# Antibody Fv mutants against a Chlamydiota thioredoxin-like protein

The target is a thioredoxin-like fold domain-containing protein from a Chlamydiota bacterium.

Target sequence: MNKIEIFSAGCPLCEETIEHIKEKVCESCEVTVQDLYDPLIAKRARKYGVKRAPAVVVNGTLSPCCKSCQDINIAA

Starting Fv, numbered sequentially along each chain: VH: EVKLEESGGGLVQPGGSLKLSCAASGFSVSRSWMSWVRQTPDKRLELVAATAARSGRTYYPDSVKGRFTISRDRAKNTLYLQMSSLKSEDTAMYYCTRLDVYSGGYYAYWGQGTLVTVSA VL: DIVMTQSQKFMSTSVGDRVTVTCKASQNIFDLLAWYQQKPGQSPKGLIYSATNRVSGVPDRFIGSGSGTDFTLTISNVQSGDLAEYFCQQSVSVLITFGAGTKLELK

Predicted structure:
Amino acid sequence: MNKIEIFSAGCPLCEETIEHIKEKVCESCEVTVQDLYDPLIAKRARKYGVKRAPAVVVNGTLSPCCKSCQDINIAA
Amino acid sequence: EVKLEESGGGLVQPGGSLKLSCAASGFSVSRSWMSWVRQTPDKRLELVAATAARSGRTYYPDSVKGRFTISRDRAKNTLYLQMSSLKSEDTAMYYCTRLDVYSGGYYAYWGQGTLVTVSA
Amino acid sequence: DIVMTQSQKFMSTSVGDRVTVTCKASQNIFDLLAWYQQKPGQSPKGLIYSATNRVSGVPDRFIGSGSGTDFTLTISNVQSGDLAEYFCQQSVSVLITFGAGTKLELK
């Protein structure tokens, strides 16, 4: 079972990315959409090295997939 | 070449209904983030309906929610806006647009617009 | 709703001048800001996306800047063809909103 986190700002590309991931994952995969406007989520995103949204983290590791719609100053 | 051509505008009385069409060529409407954006006489721009590329989910601002419905016909490659319970404040030029999702979410393509006038 | 404020409704300038159009968002929109130019009788045309990137074919005298809540469009070496209305737009939300516009007039 894969644990997939999708960090989102709520933008159109974020919405397209969420739907794309949901179409590709197996039924047993756990998908969580993480709201970057939540300060605790933003801190979690920095821990994974998330620099842009949307971003996909698979089992705690930042995935190289997916284009981003924004440069969110989450990590320096 | 991407082209968008709106039609179906006209004069309608308050409380009336109207259905706008946007014929598209050069791309697939059913695989694109499509929107209707209106420009009122005071030149203000307002999104009134959008539909997501992958999910087909629809989005409406509160000003038109429950009164307007965006839809598309894949076979005709056409976007629609069904408007009902029209009010004078719905008077505007209505543009069919395609959002460039991968370039920051800007409206890269606009039709020429179709005029809707709601007047007694 | 995210409110986009363009505090200047009209701006007067001369050919060759530099003019700065401002736009303020009611909340952090990161860099998800676009600028449009609209000439009389025409549809809006994209100028800038993601705050700073020029749309293909836009002259390099159009410069977008800013992030967060405060954004500017600077037009250097203003030409007579720049007589138009300029709108900012956020796309941090699927419910996209626009500023009220700034009309650039030549003296």

All structures and binding outcomes described here are computed predictions, not measurements.

## Heavy-chain serine 55 to threonine; light-chain phenylalanine 30 to serine and aspartate 31 to asparagine

In the starting design, the first incumbent, heavy-chain Ser55 rests against target Glu19. Light-chain Phe30 contacts target Tyr37 and Ile72, and Asp31 grazes target Asp71. The mutant's engagement with the target likely fades sharply, and no reliable pose emerges. Losing the large nonpolar side chain at position 30 is one plausible cause.

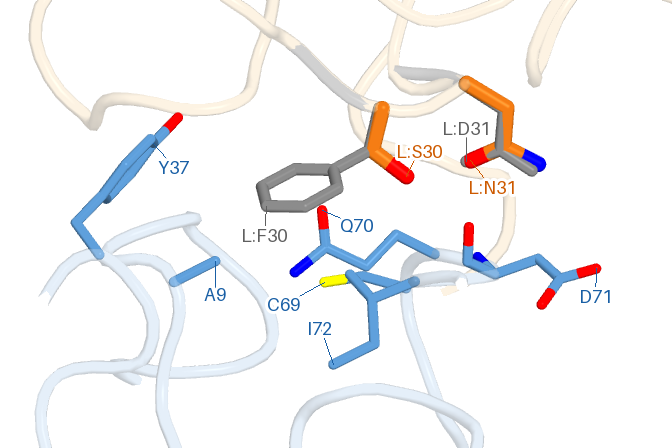
Light-chain phenylalanine 30 to serine and aspartate 31 to asparagine, overlaid on the earlier pose near target Tyr37, Asp71 and Ile72, with old side chains gray, new ones orange and target residues blue. Throughout, dashed lines are the polar contacts of just the one model drawn; the text follows the consensus of the predictions, so the two can differ.

## Heavy-chain leucine 99 to aspartate and valine 101 to phenylalanine

Both CDR-H3 residues lie against target Pro12, and Val101 also reaches target Leu13. The mutant loses much of its predicted affinity and cannot be placed with confidence. A carboxylate probably suits this nonpolar patch poorly, and a rigid ring may crowd it.

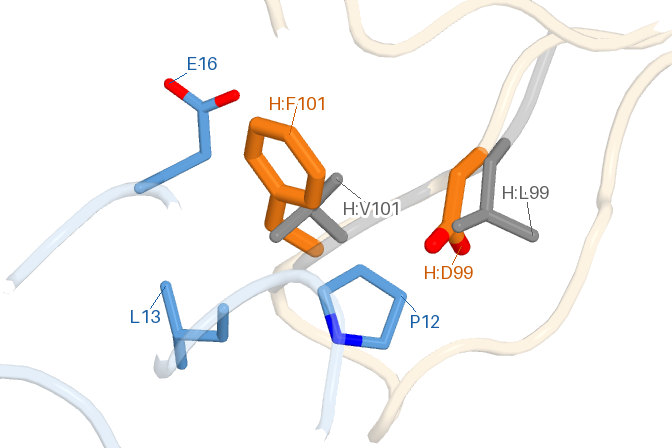
Heavy-chain leucine 99 to aspartate and valine 101 to phenylalanine, with target Pro12, Leu13 and Glu16.

## Heavy-chain tyrosine 59 to glutamine; light-chain phenylalanine 30 to isoleucine and valine 92 to proline

Heavy-chain Tyr59 only brushes target Glu15. Light-chain Phe30 and Val92 both contact target Tyr37, and Val92 forms a backbone-to-backbone hydrogen bond with target Cys11. In predicted binding, the advantage goes to the incumbent by a wide margin. The mutant's pose is unresolved, but proline lacks an amide hydrogen and restricts the backbone, so it could disrupt the Cys11 pairing.

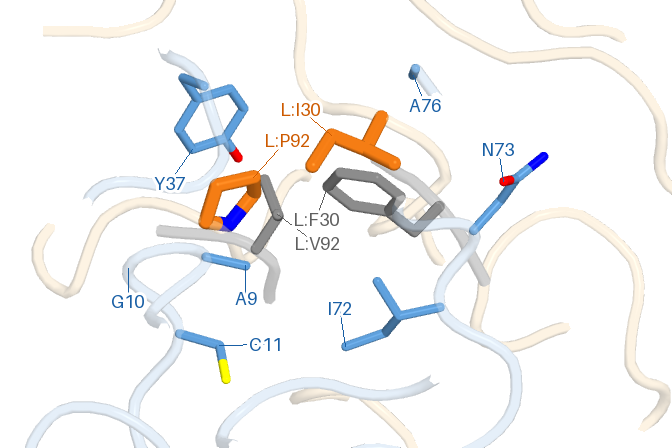
Light-chain valine 92 to proline and phenylalanine 30 to isoleucine, with target Cys11, Tyr37 and Ile72.

## Light-chain phenylalanine 30 to methionine, asparagine 53 to serine and valine 92 to phenylalanine

Phe30 and Val92 both border target Tyr37, while Asn53 has no persistent contact. If these mutations are introduced, the predicted verdict for binding is severe impairment, without a dependable pose. A ring at position 92 may be too bulky where the backbone approaches target Cys11, though its effect is not isolated.

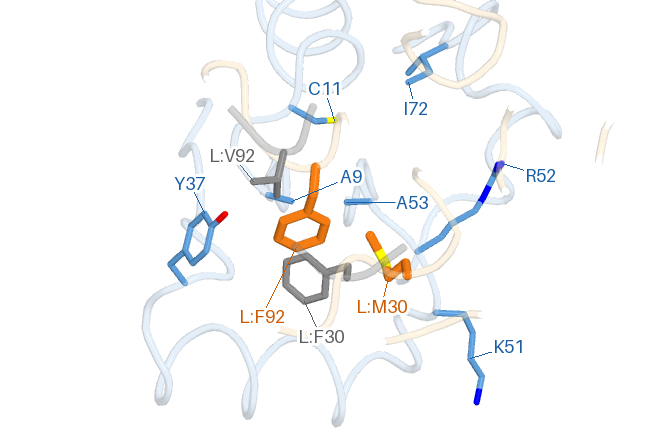
Light-chain valine 92 to phenylalanine and phenylalanine 30 to methionine, with target Ala9, Cys11 and Tyr37.

## Heavy-chain tyrosine 102 to lysine; light-chain isoleucine 29 to lysine

Heavy-chain Tyr102 covers target Leu13, and light-chain Ile29 skims target Tyr37. Predicted engagement falls steeply, leaving the binding mode uncertain. Lysine is probably a poor substitute for a ring against leucine, and a charge at position 29 could unsettle CDR-L1.

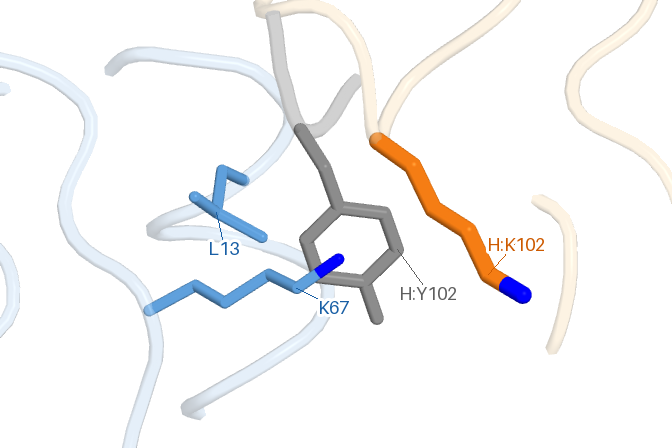
Heavy-chain tyrosine 102 to lysine, with target Leu13 and Lys67.

## Light-chain serine 50 to tyrosine and valine 94 to threonine

Ser50 makes no lasting contact, and Val94 sits against target Pro12. The mutant gains predicted affinity and becomes the incumbent. Tyr50 reaches target Arg52, where an aromatic ring can offer a favorable face to the positively charged side chain. Thr94, similar in shape to valine, keeps the Pro12 contact, and its backbone hydrogen-bonds to that of target Gly10. Either mutation could contribute.

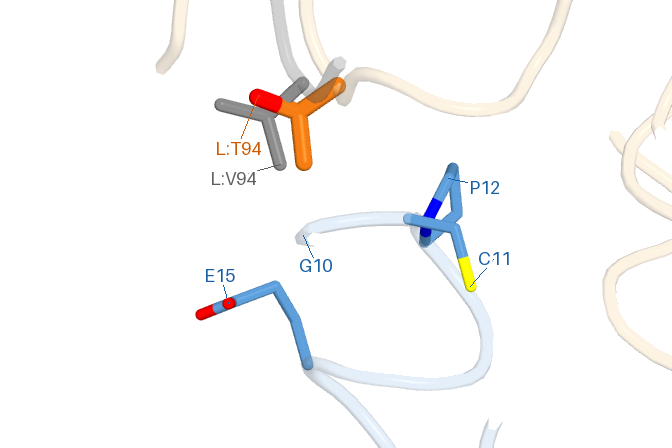
Light-chain valine 94 to threonine, with target Gly10, Cys11 and Pro12.

## Light-chain isoleucine 29 to valine, tyrosine 50 to serine and threonine 94 to valine

Ile29 lightly touches target Tyr37, Tyr50 contacts target Arg52, and Thr94 meets target Gly10 and Pro12. The predicted binding advantage lies with the incumbent. Val94 retains both interactions, so the Gly10 bond does not need threonine, while Val29 and Ser50 make no stable contact. Light-chain Phe30 also leaves target Ala9, and light-chain Asp31 loses its salt bridge to target Arg52. The weakened hold on Arg52 is the likeliest explanation.

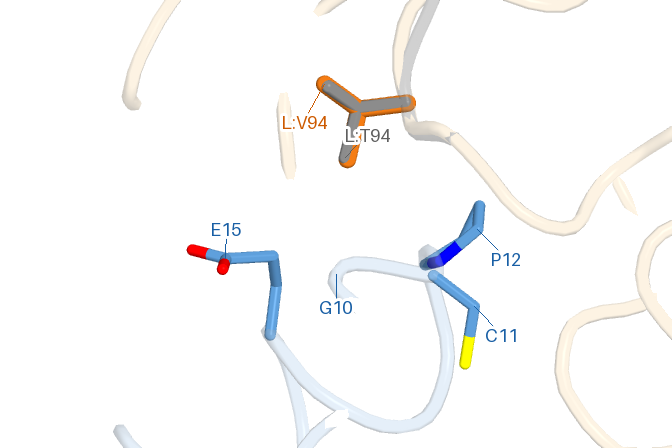
Light-chain threonine 94 to valine, with the old binder overlaid on the new pose near target Gly10 and Pro12.

## Light-chain glutamine 27 to leucine, tyrosine 50 to arginine and serine 91 to lysine

Gln27 hydrogen-bonds to target Tyr37, Tyr50 leans on target Arg52, and Ser91 grazes target Cys11 and Pro12. With these mutations, the modelled verdict is a large impairment, and no credible pose is found. The new arginine may repel target Arg52, and lysine may not fit the space that serine occupies.

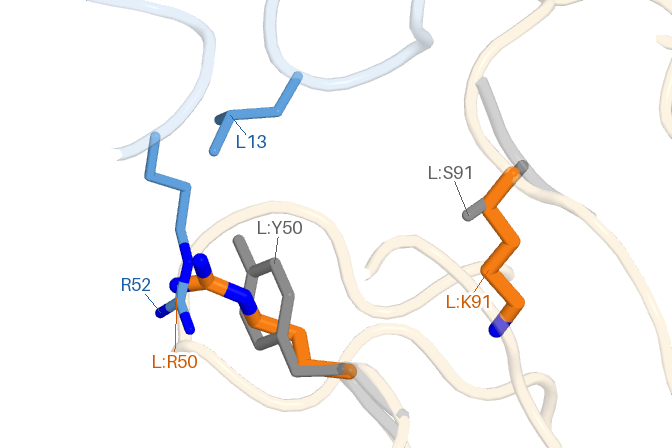
Light-chain tyrosine 50 to arginine and serine 91 to lysine, overlaid on the earlier pose near target Leu13 and Arg52.

## Heavy-chain alanine 53 to threonine and arginine 54 to leucine; light-chain serine 93 to tyrosine

Heavy-chain Ala53 and Arg54 hydrogen-bond through their backbones to target Glu16, and Arg54 extends along the target helix past Glu19 and His20 to a salt bridge with Glu23. Light-chain Ser93 brushes target Gly10, Cys11 and Pro12. Engagement likely weakens greatly, and the pose is undetermined. Leucine cannot pair with Glu23, which may matter on so acidic a helix, and tyrosine may crowd the Gly10 loop.

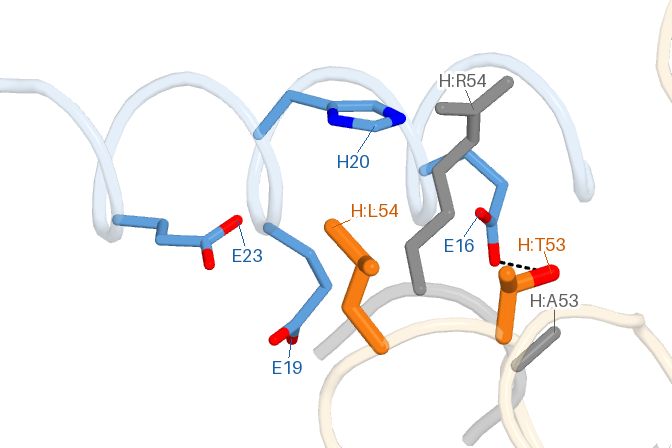
Heavy-chain arginine 54 to leucine and alanine 53 to threonine, with target Glu16, Glu19, His20 and Glu23.

## Heavy-chain valine 101 to alanine; light-chain tyrosine 50 to isoleucine

Heavy-chain Val101 contacts target Pro12 and Leu13, and light-chain Tyr50 contacts target Arg52. The mutant loses predicted affinity heavily and has no trustworthy pose. Alanine probably leaves the nonpolar patch underfilled, while isoleucine offers the arginine no aromatic face.

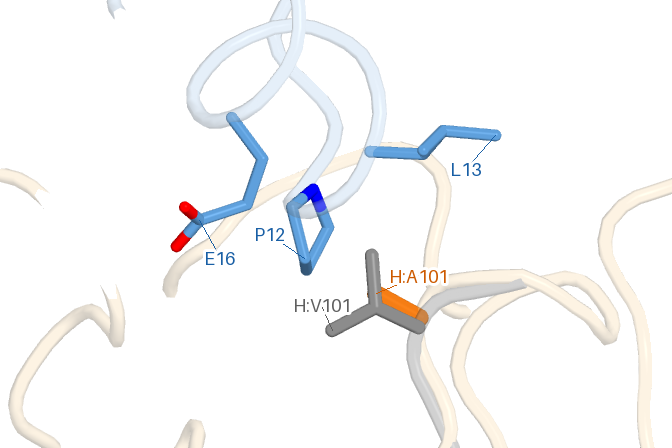
Heavy-chain valine 101 to alanine, overlaid on the earlier pose near target Pro12, Leu13 and Glu16.

## Heavy-chain alanine 52 to proline; light-chain phenylalanine 30 to alanine and leucine 32 to asparagine

Heavy-chain Ala52 skims target Glu16. Light-chain Phe30 lies against target Ala9 and Tyr37, and Leu32 just reaches target Cys11. Computed binding strongly favors the incumbent, and the mutant's placement is unreliable. The light-chain mutations remove nonpolar surface, and proline could distort the CDR-H2 backbone that binds target Glu16.

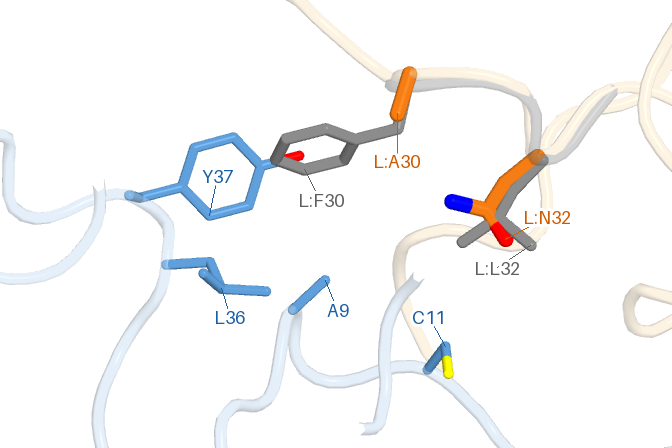
Light-chain phenylalanine 30 to alanine and leucine 32 to asparagine, overlaid on the earlier pose near target Ala9, Cys11 and Tyr37.

## Heavy-chain valine 101 to leucine; light-chain glutamine 27 to isoleucine and phenylalanine 30 to methionine

Heavy-chain Val101 rests on target Pro12 and Leu13. Light-chain Gln27 hydrogen-bonds to target Tyr37, and Phe30 contacts target Ala9 and Tyr37. If these mutations are introduced, the predicted verdict is improvement, and all three are carried forward.

Heavy-chain Leu101 keeps valine's contacts and extends to target Glu16. Light-chain Ile27 replaces the hydrogen bond with packing against target Tyr37, and Met30 meets target Ala9 and Leu36. Closer nonpolar fit plausibly explains the gain, although no single mutation can be credited. Methionine's acceptance here suggests that its earlier setback came from the accompanying mutations.

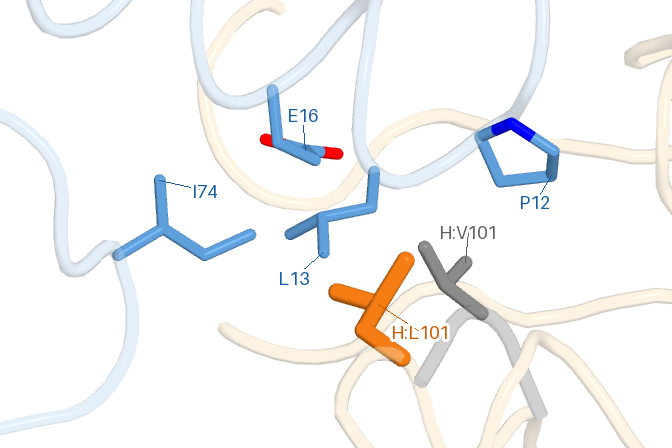
Heavy-chain valine 101 to leucine, with target Pro12, Leu13 and Glu16.

## Light-chain asparagine 28 to glycine, tyrosine 50 to serine and serine 93 to phenylalanine

The Asn28 backbone hydrogen-bonds to target Tyr37, Tyr50 contacts target Arg52, and Ser93 grazes the target loop around Cys11. Engagement likely drops substantially. Gly28 keeps the backbone bond and Phe93 gains contact with target Ala9, Gly10 and Tyr37, but Ser50 hardly reaches target Arg52 and light-chain Met30 leaves target Leu36. The new ring apparently cannot offset these losses, and glycine may also loosen CDR-L1.

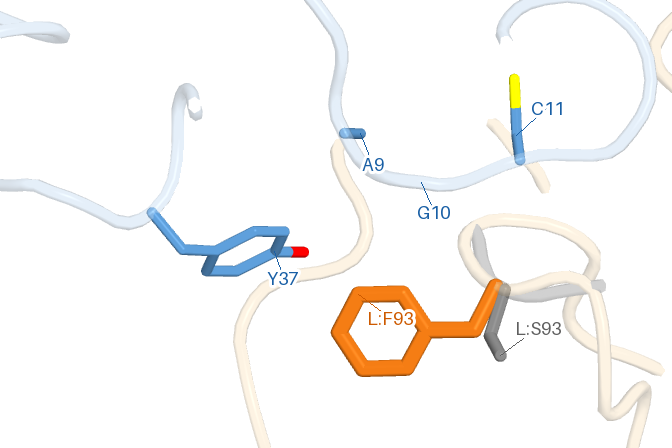
Light-chain serine 93 to phenylalanine, with target Ala9, Gly10, Cys11 and Tyr37.

## Heavy-chain alanine 53 to valine and serine 103 to arginine; light-chain isoleucine 29 to alanine

Heavy-chain Ala53 binds target Glu16 through its backbone, and Ser103 has no persistent contact. Light-chain Ile29 brushes target Tyr37. The mutant gains predicted affinity and takes over as incumbent.

Heavy-chain Val53 keeps the hydrogen bond and adds packing against target Glu16, while heavy-chain Arg103 and light-chain Ala29 make no stable contact. Elsewhere, heavy-chain Arg57 forms a salt bridge with target Glu15, and light-chain Met30 and Leu32 settle against target Tyr37 and Cys11, respectively. Heavy-chain Trp33 leaves target Glu15, and Arg54 gives up its packing against target Glu16 and its hydrogen bond to target His20. The benefit may come from this broader adjustment as much as from any one side chain.

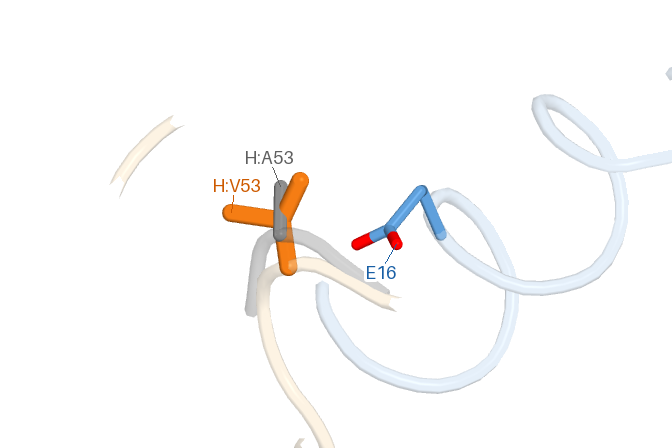
Heavy-chain alanine 53 to valine, with target Glu16.

## Heavy-chain serine 55 to leucine; light-chain tyrosine 50 to aspartate and threonine 94 to serine

Heavy-chain Ser55 contacts target Glu19. Light-chain Tyr50 contacts target Arg52, and Thr94 meets target Gly10 and Pro12. The incumbent holds a large advantage in predicted binding, and the mutant finds no convincing pose. Aspartate could in principle pair with Arg52, but it lacks tyrosine's reach and flat surface. Serine at 94 may also cover Pro12 less well, and leucine at 55 may crowd Glu19.

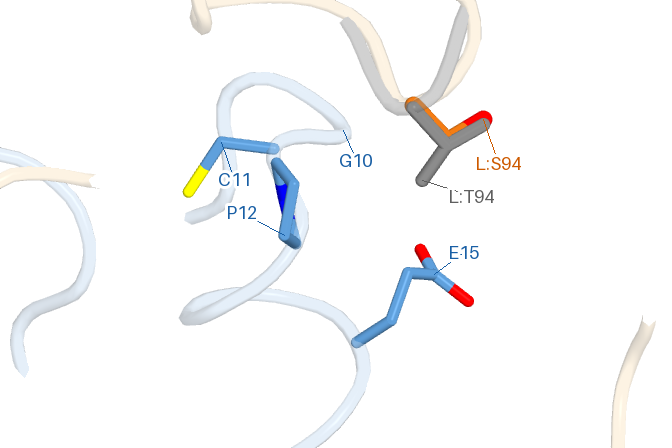
Light-chain threonine 94 to serine, overlaid on the earlier pose near target Gly10 and Pro12.

## Heavy-chain valine 53 to histidine and arginine 54 to threonine; light-chain aspartate 31 to glutamine

Heavy-chain Val53 contacts target Glu16. Heavy-chain Arg54 and light-chain Asp31 form salt bridges with target Glu23 and Arg52, respectively. With these mutations, the predicted verdict is impairment.

Heavy-chain His53 preserves valine's interactions and Thr54 adds a hydrogen bond to target Glu16, but both salt bridges disappear, as does the light-chain Met30 contact with target Ala9. Heavy-chain Arg57 gains a bridge to target Glu19, heavy-chain Trp33 regains target Glu15, and light-chain Val92 regains target Tyr37. The lost charge pairs probably outweigh these additions.

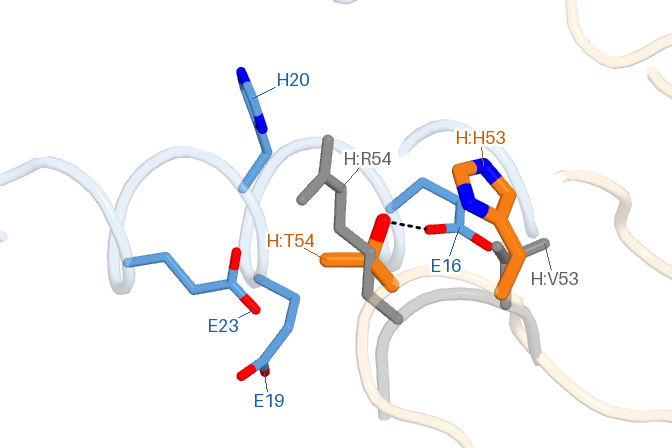
Heavy-chain arginine 54 to threonine and valine 53 to histidine, with target Glu16, Glu19, His20 and Glu23.

## Heavy-chain tryptophan 33 to phenylalanine and leucine 101 to isoleucine; light-chain serine 93 to aspartate

Heavy-chain Trp33 and Leu101 both contact target Pro12 and Glu16, and Leu101 also covers target Leu13. Light-chain Ser93 skims the target loop from Gly10 to Pro12. Engagement likely fades markedly. Heavy-chain Phe33 no longer reaches target Glu16 and Ile101 loses target Pro12, suggesting that size and branching both matter here. Light-chain Asp93 remains in marginal contact, and any cost of its charge is not evident from the contacts.

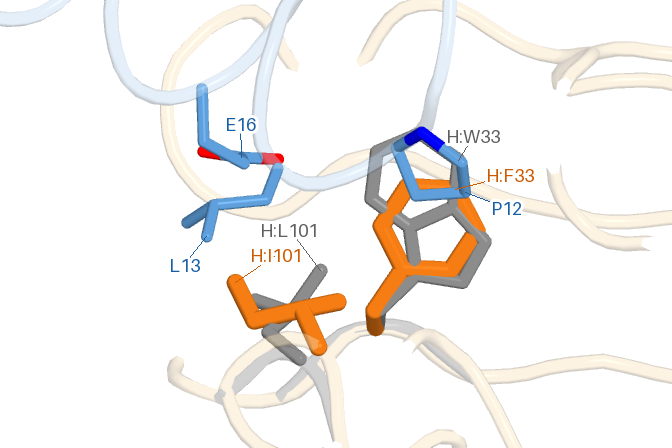
Heavy-chain leucine 101 to isoleucine and tryptophan 33 to phenylalanine, with the old binder overlaid on the new pose near target Pro12, Leu13 and Glu16.

## The final design and the target's preferences

The best design overall carries heavy-chain Val53, Leu101 and Arg103 with light-chain Ile27, Ala29, Met30, Tyr50 and Thr94. Its predicted binding is far better than that of the start, and its interface is modelled with confidence.

Final sequence: VH: EVKLEESGGGLVQPGGSLKLSCAASGFSVSRSWMSWVRQTPDKRLELVAATAVRSGRTYYPDSVKGRFTISRDRAKNTLYLQMSSLKSEDTAMYYCTRLDLYRGGYYAYWGQGTLVTVSA VL: DIVMTQSQKFMSTSVGDRVTVTCKASINAMDLLAWYQQKPGQSPKGLIYYATNRVSGVPDRFIGSGSGTDFTLTISNVQSGDLAEYFCQQSVSTLITFGAGTKLELK

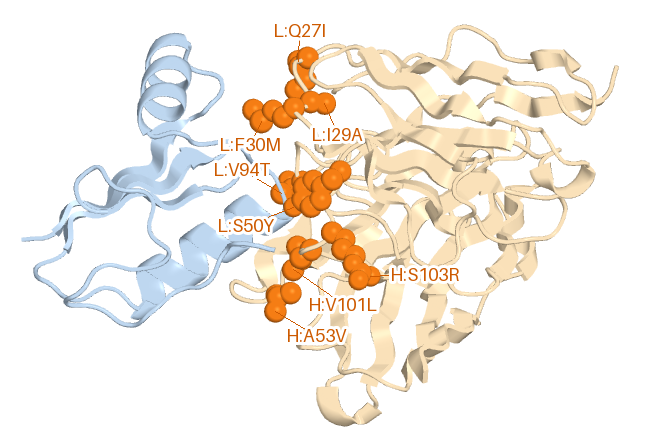
The final complex, with the target pale blue, the binder pale orange and side chains that differ from the start as orange spheres.

The predictions favor close nonpolar coverage of target Pro12 and Leu13, supplied by heavy-chain Trp33, Leu99, Leu101 and Tyr102. Along the acidic face of that helix, they favor heavy-chain Arg54 and Arg57 opposite target Glu23 and Glu15, a small Ser55 beside target Glu19, and backbone bonds from Val53 and Arg54 to target Glu16.

On the light chain, they favor nonpolar Ile27, Met30 and Leu32 around target Ala9, Cys11, Leu36 and Tyr37, with the Asn28 backbone bonded to Tyr37. Compact light-chain Val92 and Thr94 pair their backbones with target Cys11 and Gly10. Target Arg52 appears best served by the aromatic light-chain Tyr50 together with the acidic Asp31, and every mutant that replaces this tyrosine is predicted to bind less well.

Because the mutations come in groups, individual penalties remain inferences. The predictions nonetheless argue against placing charges on the Pro12 and Leu13 patch, giving up the salt bridges, shrinking light-chain position 30, or putting proline or bulky residues in light-chain positions 91 to 93.